# Substitutions in an antibody Fv against an archaeal DNA polymerase beta domain protein

Target, the DNA polymerase beta domain protein region from Archaea: MEIVLSTAREIDPESEVYIFGSVAEGRSLPSSDIDILIVTEKDAAEILPKLWERGVKTPFEIHVVKKNALEIYRRKTKLIKAEDYLATSKIPLAPS

Starting heavy and light variable domains, each numbered sequentially: VH: QVQLQESGPGLVAPSQSLSITCTVSGFSIEFRIVNWVRQPPGKGLEWLGMIFVDGSTRYNSALKSRLSISKDNSKSQVFLKMNSLHTDDTARYYCARERNALPDYWGQGTTVTVSS VL: DIVLTQSPASLSASVGETVTITCRASGNLNALFAWYQQKQGKSPQLLVYYINRLEDGVPSRFSGSGSGTQYSLKINSLQPDDFGSYYCQHQNEYVTFGGGTKLEIK

A model of the two together, with the target as the first chain:
Amino acid sequence: MEIVLSTAREIDPESEVYIFGSVAEGRSLPSSDIDILIVTEKDAAEILPKLWERGVKTPFEIHVVKKNALEIYRRKTKLIKAEDYLATSKIPLAPS
Amino acid sequence: QVQLQESGPGLVAPSQSLSITCTVSGFSIEFRIVNWVRQPPGKGLEWLGMIFVDGSTRYNSALKSRLSISKDNSKSQVFLKMNSLHTDDTARYYCARERNALPDYWGQGTTVTVSS
Amino acid sequence: DIVLTQSPASLSASVGETVTITCRASGNLNALFAWYQQKQGKSPQLLVYYINRLEDGVPSRFSGSGSGTQYSLKINSLQPDDFGSYYCQHQNEYVTFGGGTKLEIK
Repeated sequence: MEIVLSTAREIDPESEVYIFGSVAEGRSLPSSDIDILIVTEKDAAEILPKLWERGVKTPFEIHVVKKNALEIYRRKTKLIKAEDYLATSKIPLAPS
Repeated sequence: QVQLQESGPGLVAPSQSLSITCTVSGFSIEFRIVNWVRQPPGKGLEWLGMIFVDGSTRYNSALKSRLSISKDNSKSQVFLKMNSLHTDDTARYYCARERNALPDYWGQGTTVTVSS
Repeated sequence: DIVLTQSPASLSASVGETVTITCRASGNLNALFAWYQQKQGKSPQLLVYYINRLEDGVPSRFSGSGSGTQYSLKINSLQPDDFGSYYCQHQNEYVTFGGGTKLEIK
């Protein structure tokens, strides 16, 4: 989680990182994917290979979107900022 | 787990329209791009188009005038429509989920034959 | 529009041989480049992504490489399960596949 946030900020200091899906809703299972939204104007090709190189892989599912798509996600799902998630808890990848 | 299943008409006459439904499970099409790809018998893969999270679309430029992709998030379904069919449109039609900006999980495909 | 030209279009090889399949692009590509394997009668399966990263469960005898306009898939020590068709693919807002390479047992 910290690696995703730090890598996104390294490539685009204005990027935003959110958690969503079953983990954010407190309904995750041990086998659940961890859905991460990276909001950036940078190309996914600049971000995804770097994340993989730094060990970010399954169970993480990385969604790279531009700023205009963020509102669509806000309307459809609960978003938790990565900073807020890290500050309040070090929850393992197990069910909440 | 992640599954995609295509359902189509099988046999269609030339000049008619093709409609194929992709039903998915194990992921949400509200948050994932879905691609359509076809493969004529004995030939290579041809990308048809994709539908983005917001419902906007991109199409293969050679086929753009005949293609329409839409979805129903509540039914977990993505739809492909192709108008003005030719015999050259005979192919196996696939839907595929996009993961990490690449198609990773594919349906088994459905065969469509365009013949009079 | 980017065009991907695969070569060879078909290839016969024996078990235990090493083969290389190439994909040439009409312009420079980004890192969203992949290789797919398709066995007869089956759906394509992702084999290599981000140019040289193996999908989980793919044997280490497969390797991808390339940059700019030249990309390759190498298969060391061919096994019976490796015969089938191989496609290169590049993605941005649009998706492009190579014409394919059919790998047959000699």

All structures and changes in binding described here were computed, not measured.

Mutant 1. The first substitution was E to T at heavy position 30, in CDR-H1, where the glutamate lay just within reach of target K76. Binding-wise, the mutant was predicted to be impaired, and the starting design remained the incumbent. The mutant could not be placed reliably on the target. Threonine is shorter and uncharged, so it probably gave up an attraction to the lysine, which can matter even with little direct contact.

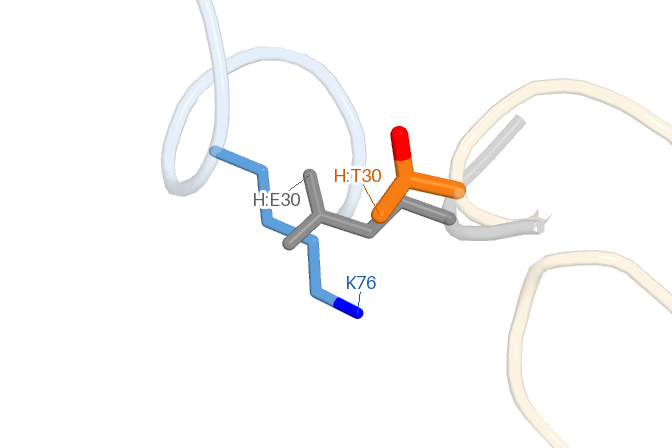
Heavy E to T at position 30 near target K76, laid onto the incumbent's pose, with the old side chain gray, the new one orange and the target blue. Dashes in these pictures mark polar contacts in a single prediction; some don't hold up in repeat predictions, and the text doesn't count them.

Mutant 2. N was changed to H at heavy position 100, in CDR-H3, where the asparagine grazed target L48 and I62. With histidine in the sequence, predicted affinity was lower, and the substitution was dropped. The binding geometry became uncertain, but the ring may have been too bulky for a space that suited a small amide.

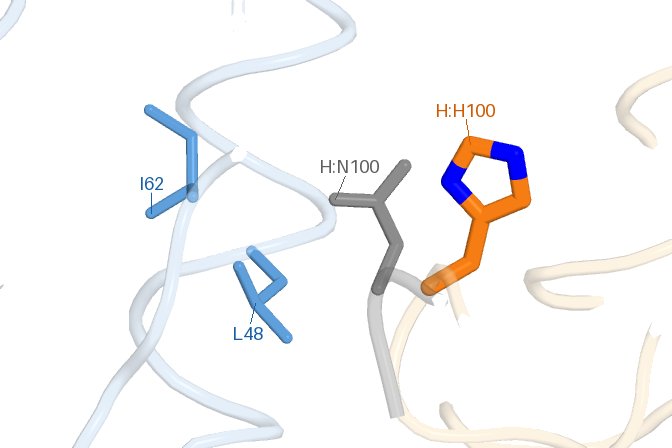
Heavy N to H at position 100, with target L48 and I62.

Mutant 3. Two heavy substitutions came together: V to L at position 34 in CDR-H1, and A to S at position 101 in CDR-H3. V34 had no consistent target contact, while A101 brushed target A44 and L48. Given both, the antibody was expected to bind about as before, and the incumbent stayed. L34 remained out of contact and S101 brushed the same two residues, so these modest changes apparently left the interface alone.

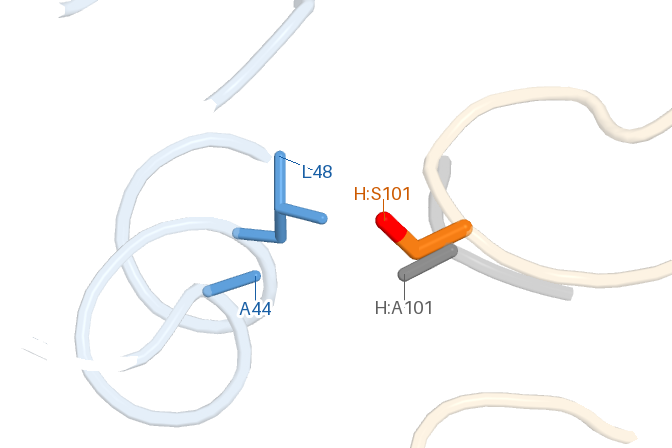
Heavy A to S at position 101, with target A44 and L48.

Mutant 4. R was changed to K at heavy position 99, in CDR-H3, where the arginine hydrogen-bonded to T58 in a target loop. Predicted binding was greatly impaired, and arginine was retained. No trustworthy arrangement of the complex emerged. Because lysine keeps the positive charge, the loss suggested a need for arginine's longer reach or its flat guanidinium group, which donates hydrogen bonds in several directions.

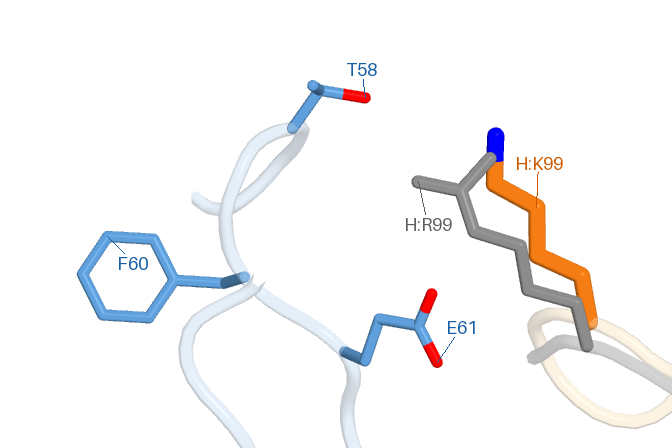
Heavy R to K at position 99, laid onto the incumbent's pose, with target T58, F60 and E61.

Mutant 5. R was changed to F at heavy position 32, in CDR-H1. The arginine lay against two target strand residues, making a salt bridge with E61 and a hydrogen bond with H63. Once phenylalanine was in place, computed affinity was far lower, and the incumbent stood. The mutant's position on the target was unresolved. A nonpolar ring can make neither of those bonds, and it was probably a poor neighbour for this acidic patch.

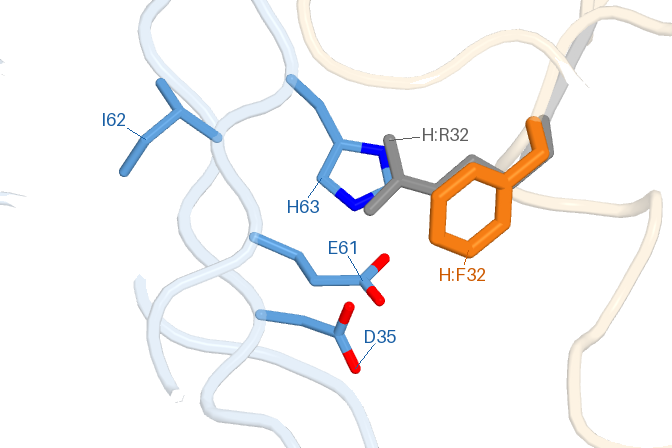
Heavy R to F at position 32, laid onto the incumbent's pose, with target D35, E61, I62 and H63.

Mutant 6. Y was changed to V at light position 50, in CDR-L2, where the tyrosine rested against L48, P49 and W52 on a target helix. Given valine, the antibody was predicted to bind worse, so tyrosine stayed. The modelled complex was too uncertain to assign contacts. A short, branched side chain likely could not cover the nonpolar surface that the aromatic ring had spanned.

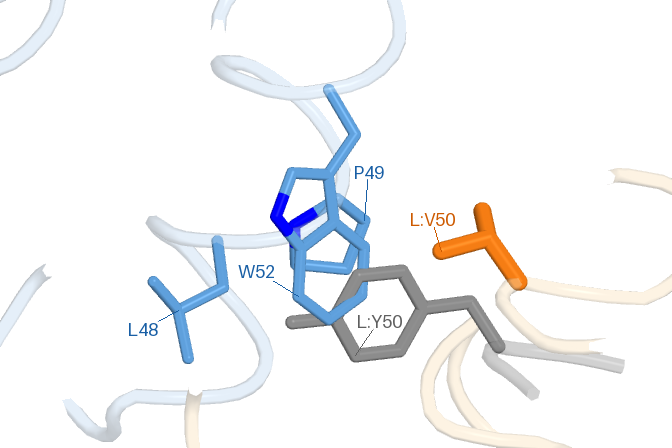
Light Y to V at position 50, with target L48, P49 and W52.

Mutant 7. R was changed to H at heavy position 99, the hydrogen-bond partner of target T58. In binding terms, the mutant was computed to be severely impaired, and it was set aside. Again there was no dependable placement. Histidine is shorter and mostly neutral, and together with the lysine result this pointed to a need for arginine's particular length and bonding geometry.

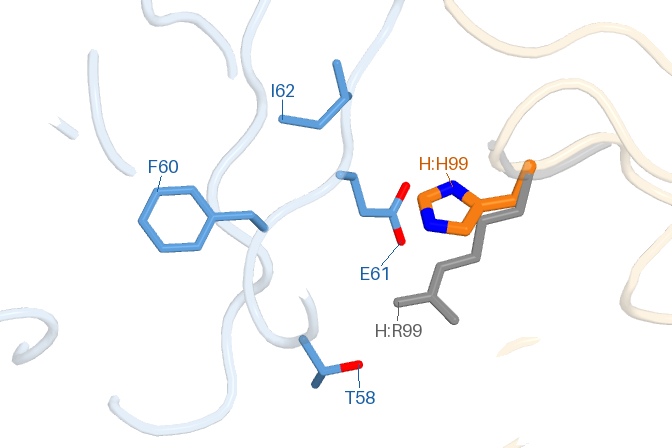
Heavy R to H at position 99, laid onto the incumbent's pose, with target T58, F60, E61 and I62.

Mutant 8. Y was changed to M at light position 49, a framework residue just before CDR-L2 that leaned on target W52. With methionine in the sequence, predicted affinity was higher, and this mutant became the incumbent. M49 leaned on the same tryptophan, so the contacts alone did not explain the gain. A flexible, sulfur-containing side chain may have fitted the indole ring more closely than a rigid tyrosine.

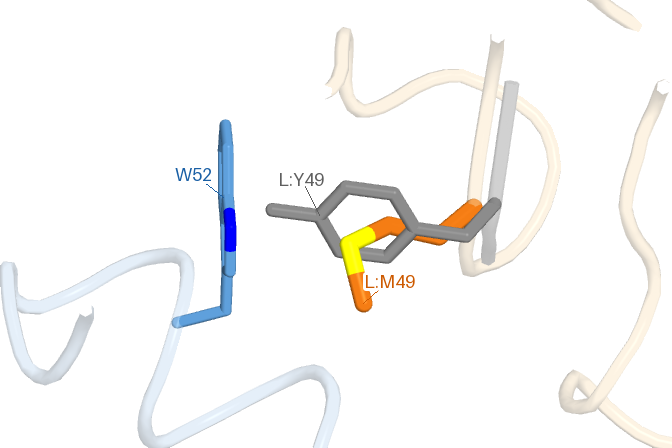
Light Y to M at position 49, with target W52.

Mutant 9. Q was changed to K at light position 91, in CDR-L3, where the glutamine had no lasting contact with the target. Given lysine, the antibody was expected to bind better, and the substitution was carried forward. K91 also stayed clear of the target, but heavy R32 gained a salt bridge with target D33. The benefit was presumably indirect, perhaps through a shift in nearby loops or extra positive charge facing an acidic surface.

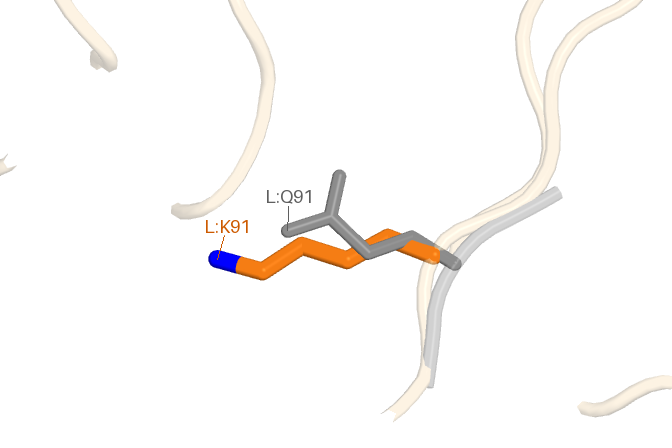
Light Q to K at position 91, with no target residue close enough to be drawn.

Mutant 10. P to L at heavy position 103, in CDR-H3, was combined with M to Y at light position 49. P103 made no regular target contact, and M49 sat against target W52. Binding was predicted to be much weaker, and neither substitution was kept. L103 remained out of contact, while Y49 both lay against W52 and hydrogen-bonded to it. Heavy N100 gained a hydrogen bond to the backbone of target I62, and heavy R32 shifted its packing from target H63 to E61. However, heavy R97 lost its salt bridge with E61, and heavy R99 lost its bond to target T58. Removing the proline may have reshaped CDR-H3, although this pair could not separate the two effects.

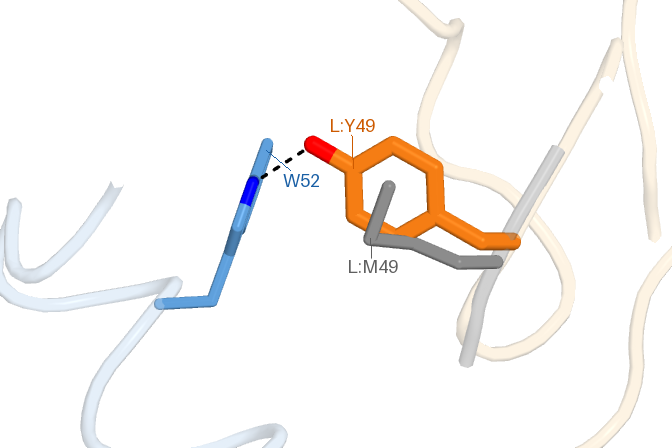
Light M to Y at position 49, with target W52.

Mutant 11. Two substitutions were made in light CDR-L2: R to K at position 53 and L to F at position 54. R53 lay against target W52 and E53, whereas L54 only skimmed W52. Once both were present, computed affinity was higher, and this mutant took over as the incumbent. K53 kept both contacts, F54 made a backbone hydrogen bond with W52, and heavy N100 gained one to the backbone of target I62. Since the new bond at position 54 involved backbone, the pair may have helped by reseating the loop. Neither substitution could be credited alone.

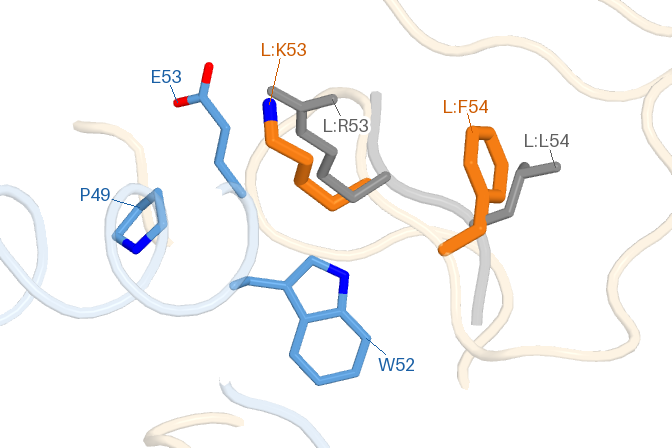
Light R to K at position 53 and L to F at position 54, with target P49, W52 and E53.

Mutant 12. M was changed to Y at light position 49, this time alone, where the methionine rested on target W52. Binding-wise, the mutant was predicted to be impaired, and methionine stayed. Y49 still met W52, so the difference again seemed to lie in the quality of the fit. The loss was smaller than in mutant 10, which hinted that the proline substitution had added to the damage there, though the backgrounds differed.

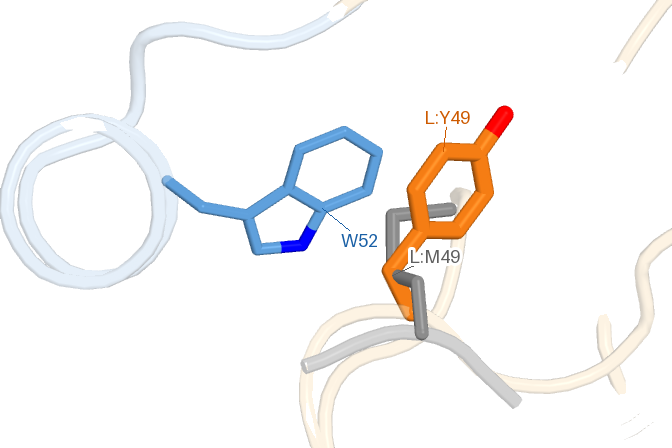
Light M to Y at position 49, with target W52.

Mutant 13. F was changed to L at heavy position 52, in CDR-H2, where the phenylalanine did not consistently reach the target. With leucine in the sequence, expected affinity was essentially unchanged, and the incumbent was kept. L52 made no persistent contact either, so this position seemed to tolerate a smaller hydrophobic residue.

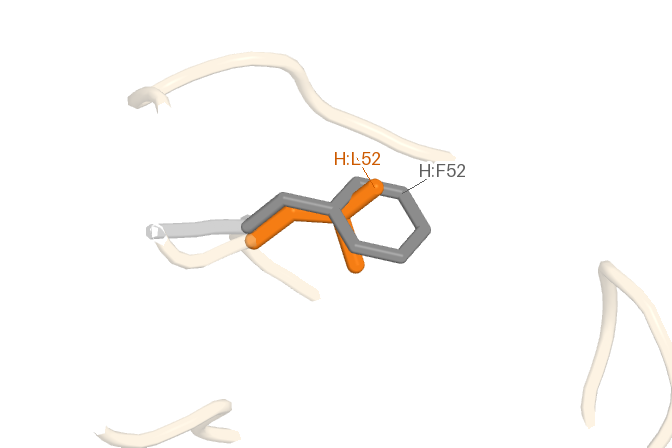
Heavy F to L at position 52, with no target residue close enough to be drawn.

Mutant 14. R was changed to L at heavy position 32. In this incumbent, the arginine formed a salt bridge with target D35 and lay against H63. Given leucine, the antibody was predicted to bind worse, and arginine was retained. L32 made only glancing contact with target E61. As with phenylalanine, a nonpolar side chain apparently could not replace a positive charge among the target's carboxylates.

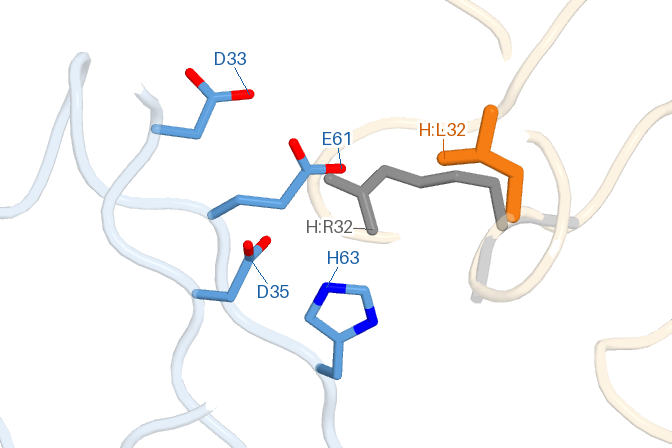
Heavy R to L at position 32, with target D33, D35, E61 and H63.

Mutant 15. A was changed to F at light position 31, in CDR-L1, where the alanine lightly touched target A45 and P49. Modelled binding was greatly impaired, and the substitution was discarded. F31 pressed against P49, but heavy N100 lost its hydrogen bond to the backbone of target I62. The large ring probably pushed the partners out of register, so added contact here came at a cost elsewhere.

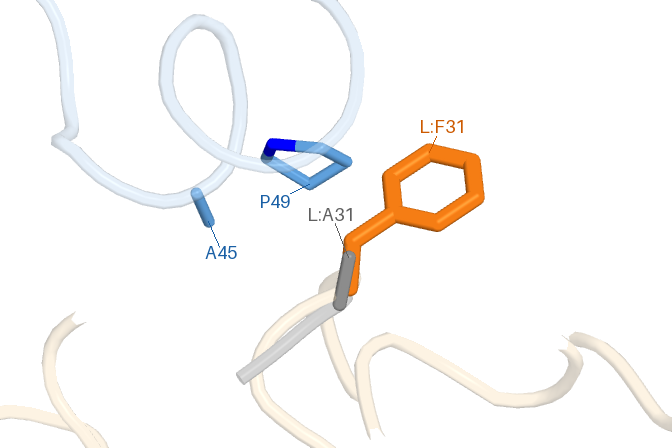
Light A to F at position 31, with target A45 and P49.

The best design overall was mutant 11, which was predicted to bind far better than the start and had a confidently modelled interface. Its four substitutions were all in the light chain: Y to M at position 49, R to K at 53, L to F at 54 and Q to K at 91.

Final sequences: VH: QVQLQESGPGLVAPSQSLSITCTVSGFSIEFRIVNWVRQPPGKGLEWLGMIFVDGSTRYNSALKSRLSISKDNSKSQVFLKMNSLHTDDTARYYCARERNALPDYWGQGTTVTVSS VL: DIVLTQSPASLSASVGETVTITCRASGNLNALFAWYQQKQGKSPQLLVMYINKFEDGVPSRFSGSGSGTQYSLKINSLQPDDFGSYYCQHKNEYVTFGGGTKLEIK

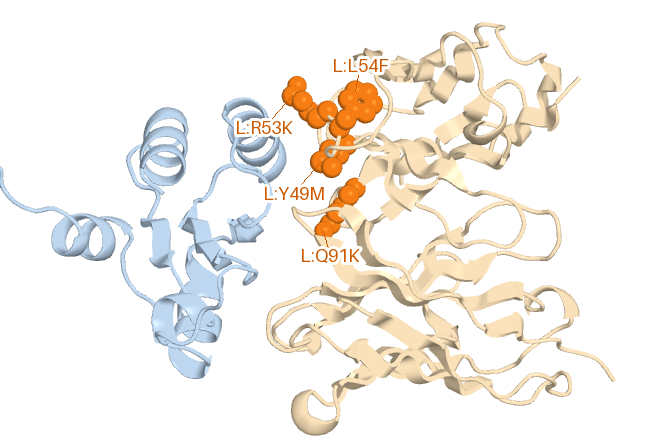
The whole final complex, with the target pale blue, the antibody pale orange and the side chains that differ from the start as orange spheres.

On the heavy side, the predictions favored charged and polar residues matched to the target: R32 against D35 and H63, R99 bonding to T58, a compact N100 reaching the backbone of I62, and an acidic E30 opposite K76. Heavy R97 paired with target E61, heavy F31 filled a patch formed by target F20, Y73, K76 and T77, and heavy V53 and D54 met target Y73 and I72, though these four positions were never varied.

On the light side, the predictions favored close nonpolar packing along the target helix around W52, with flexible M49 and aromatic Y50, supported by the K53 and F54 pair. They also favored K91 away from direct contact, and a small residue at position 31, between N30 and L32, which both met target A45. They argued against nonpolar residues at heavy 32, replacing heavy R99 even with lysine, shrinking light Y50, adding a ring at light 31 or heavy 100 and, less certainly, removing heavy P103.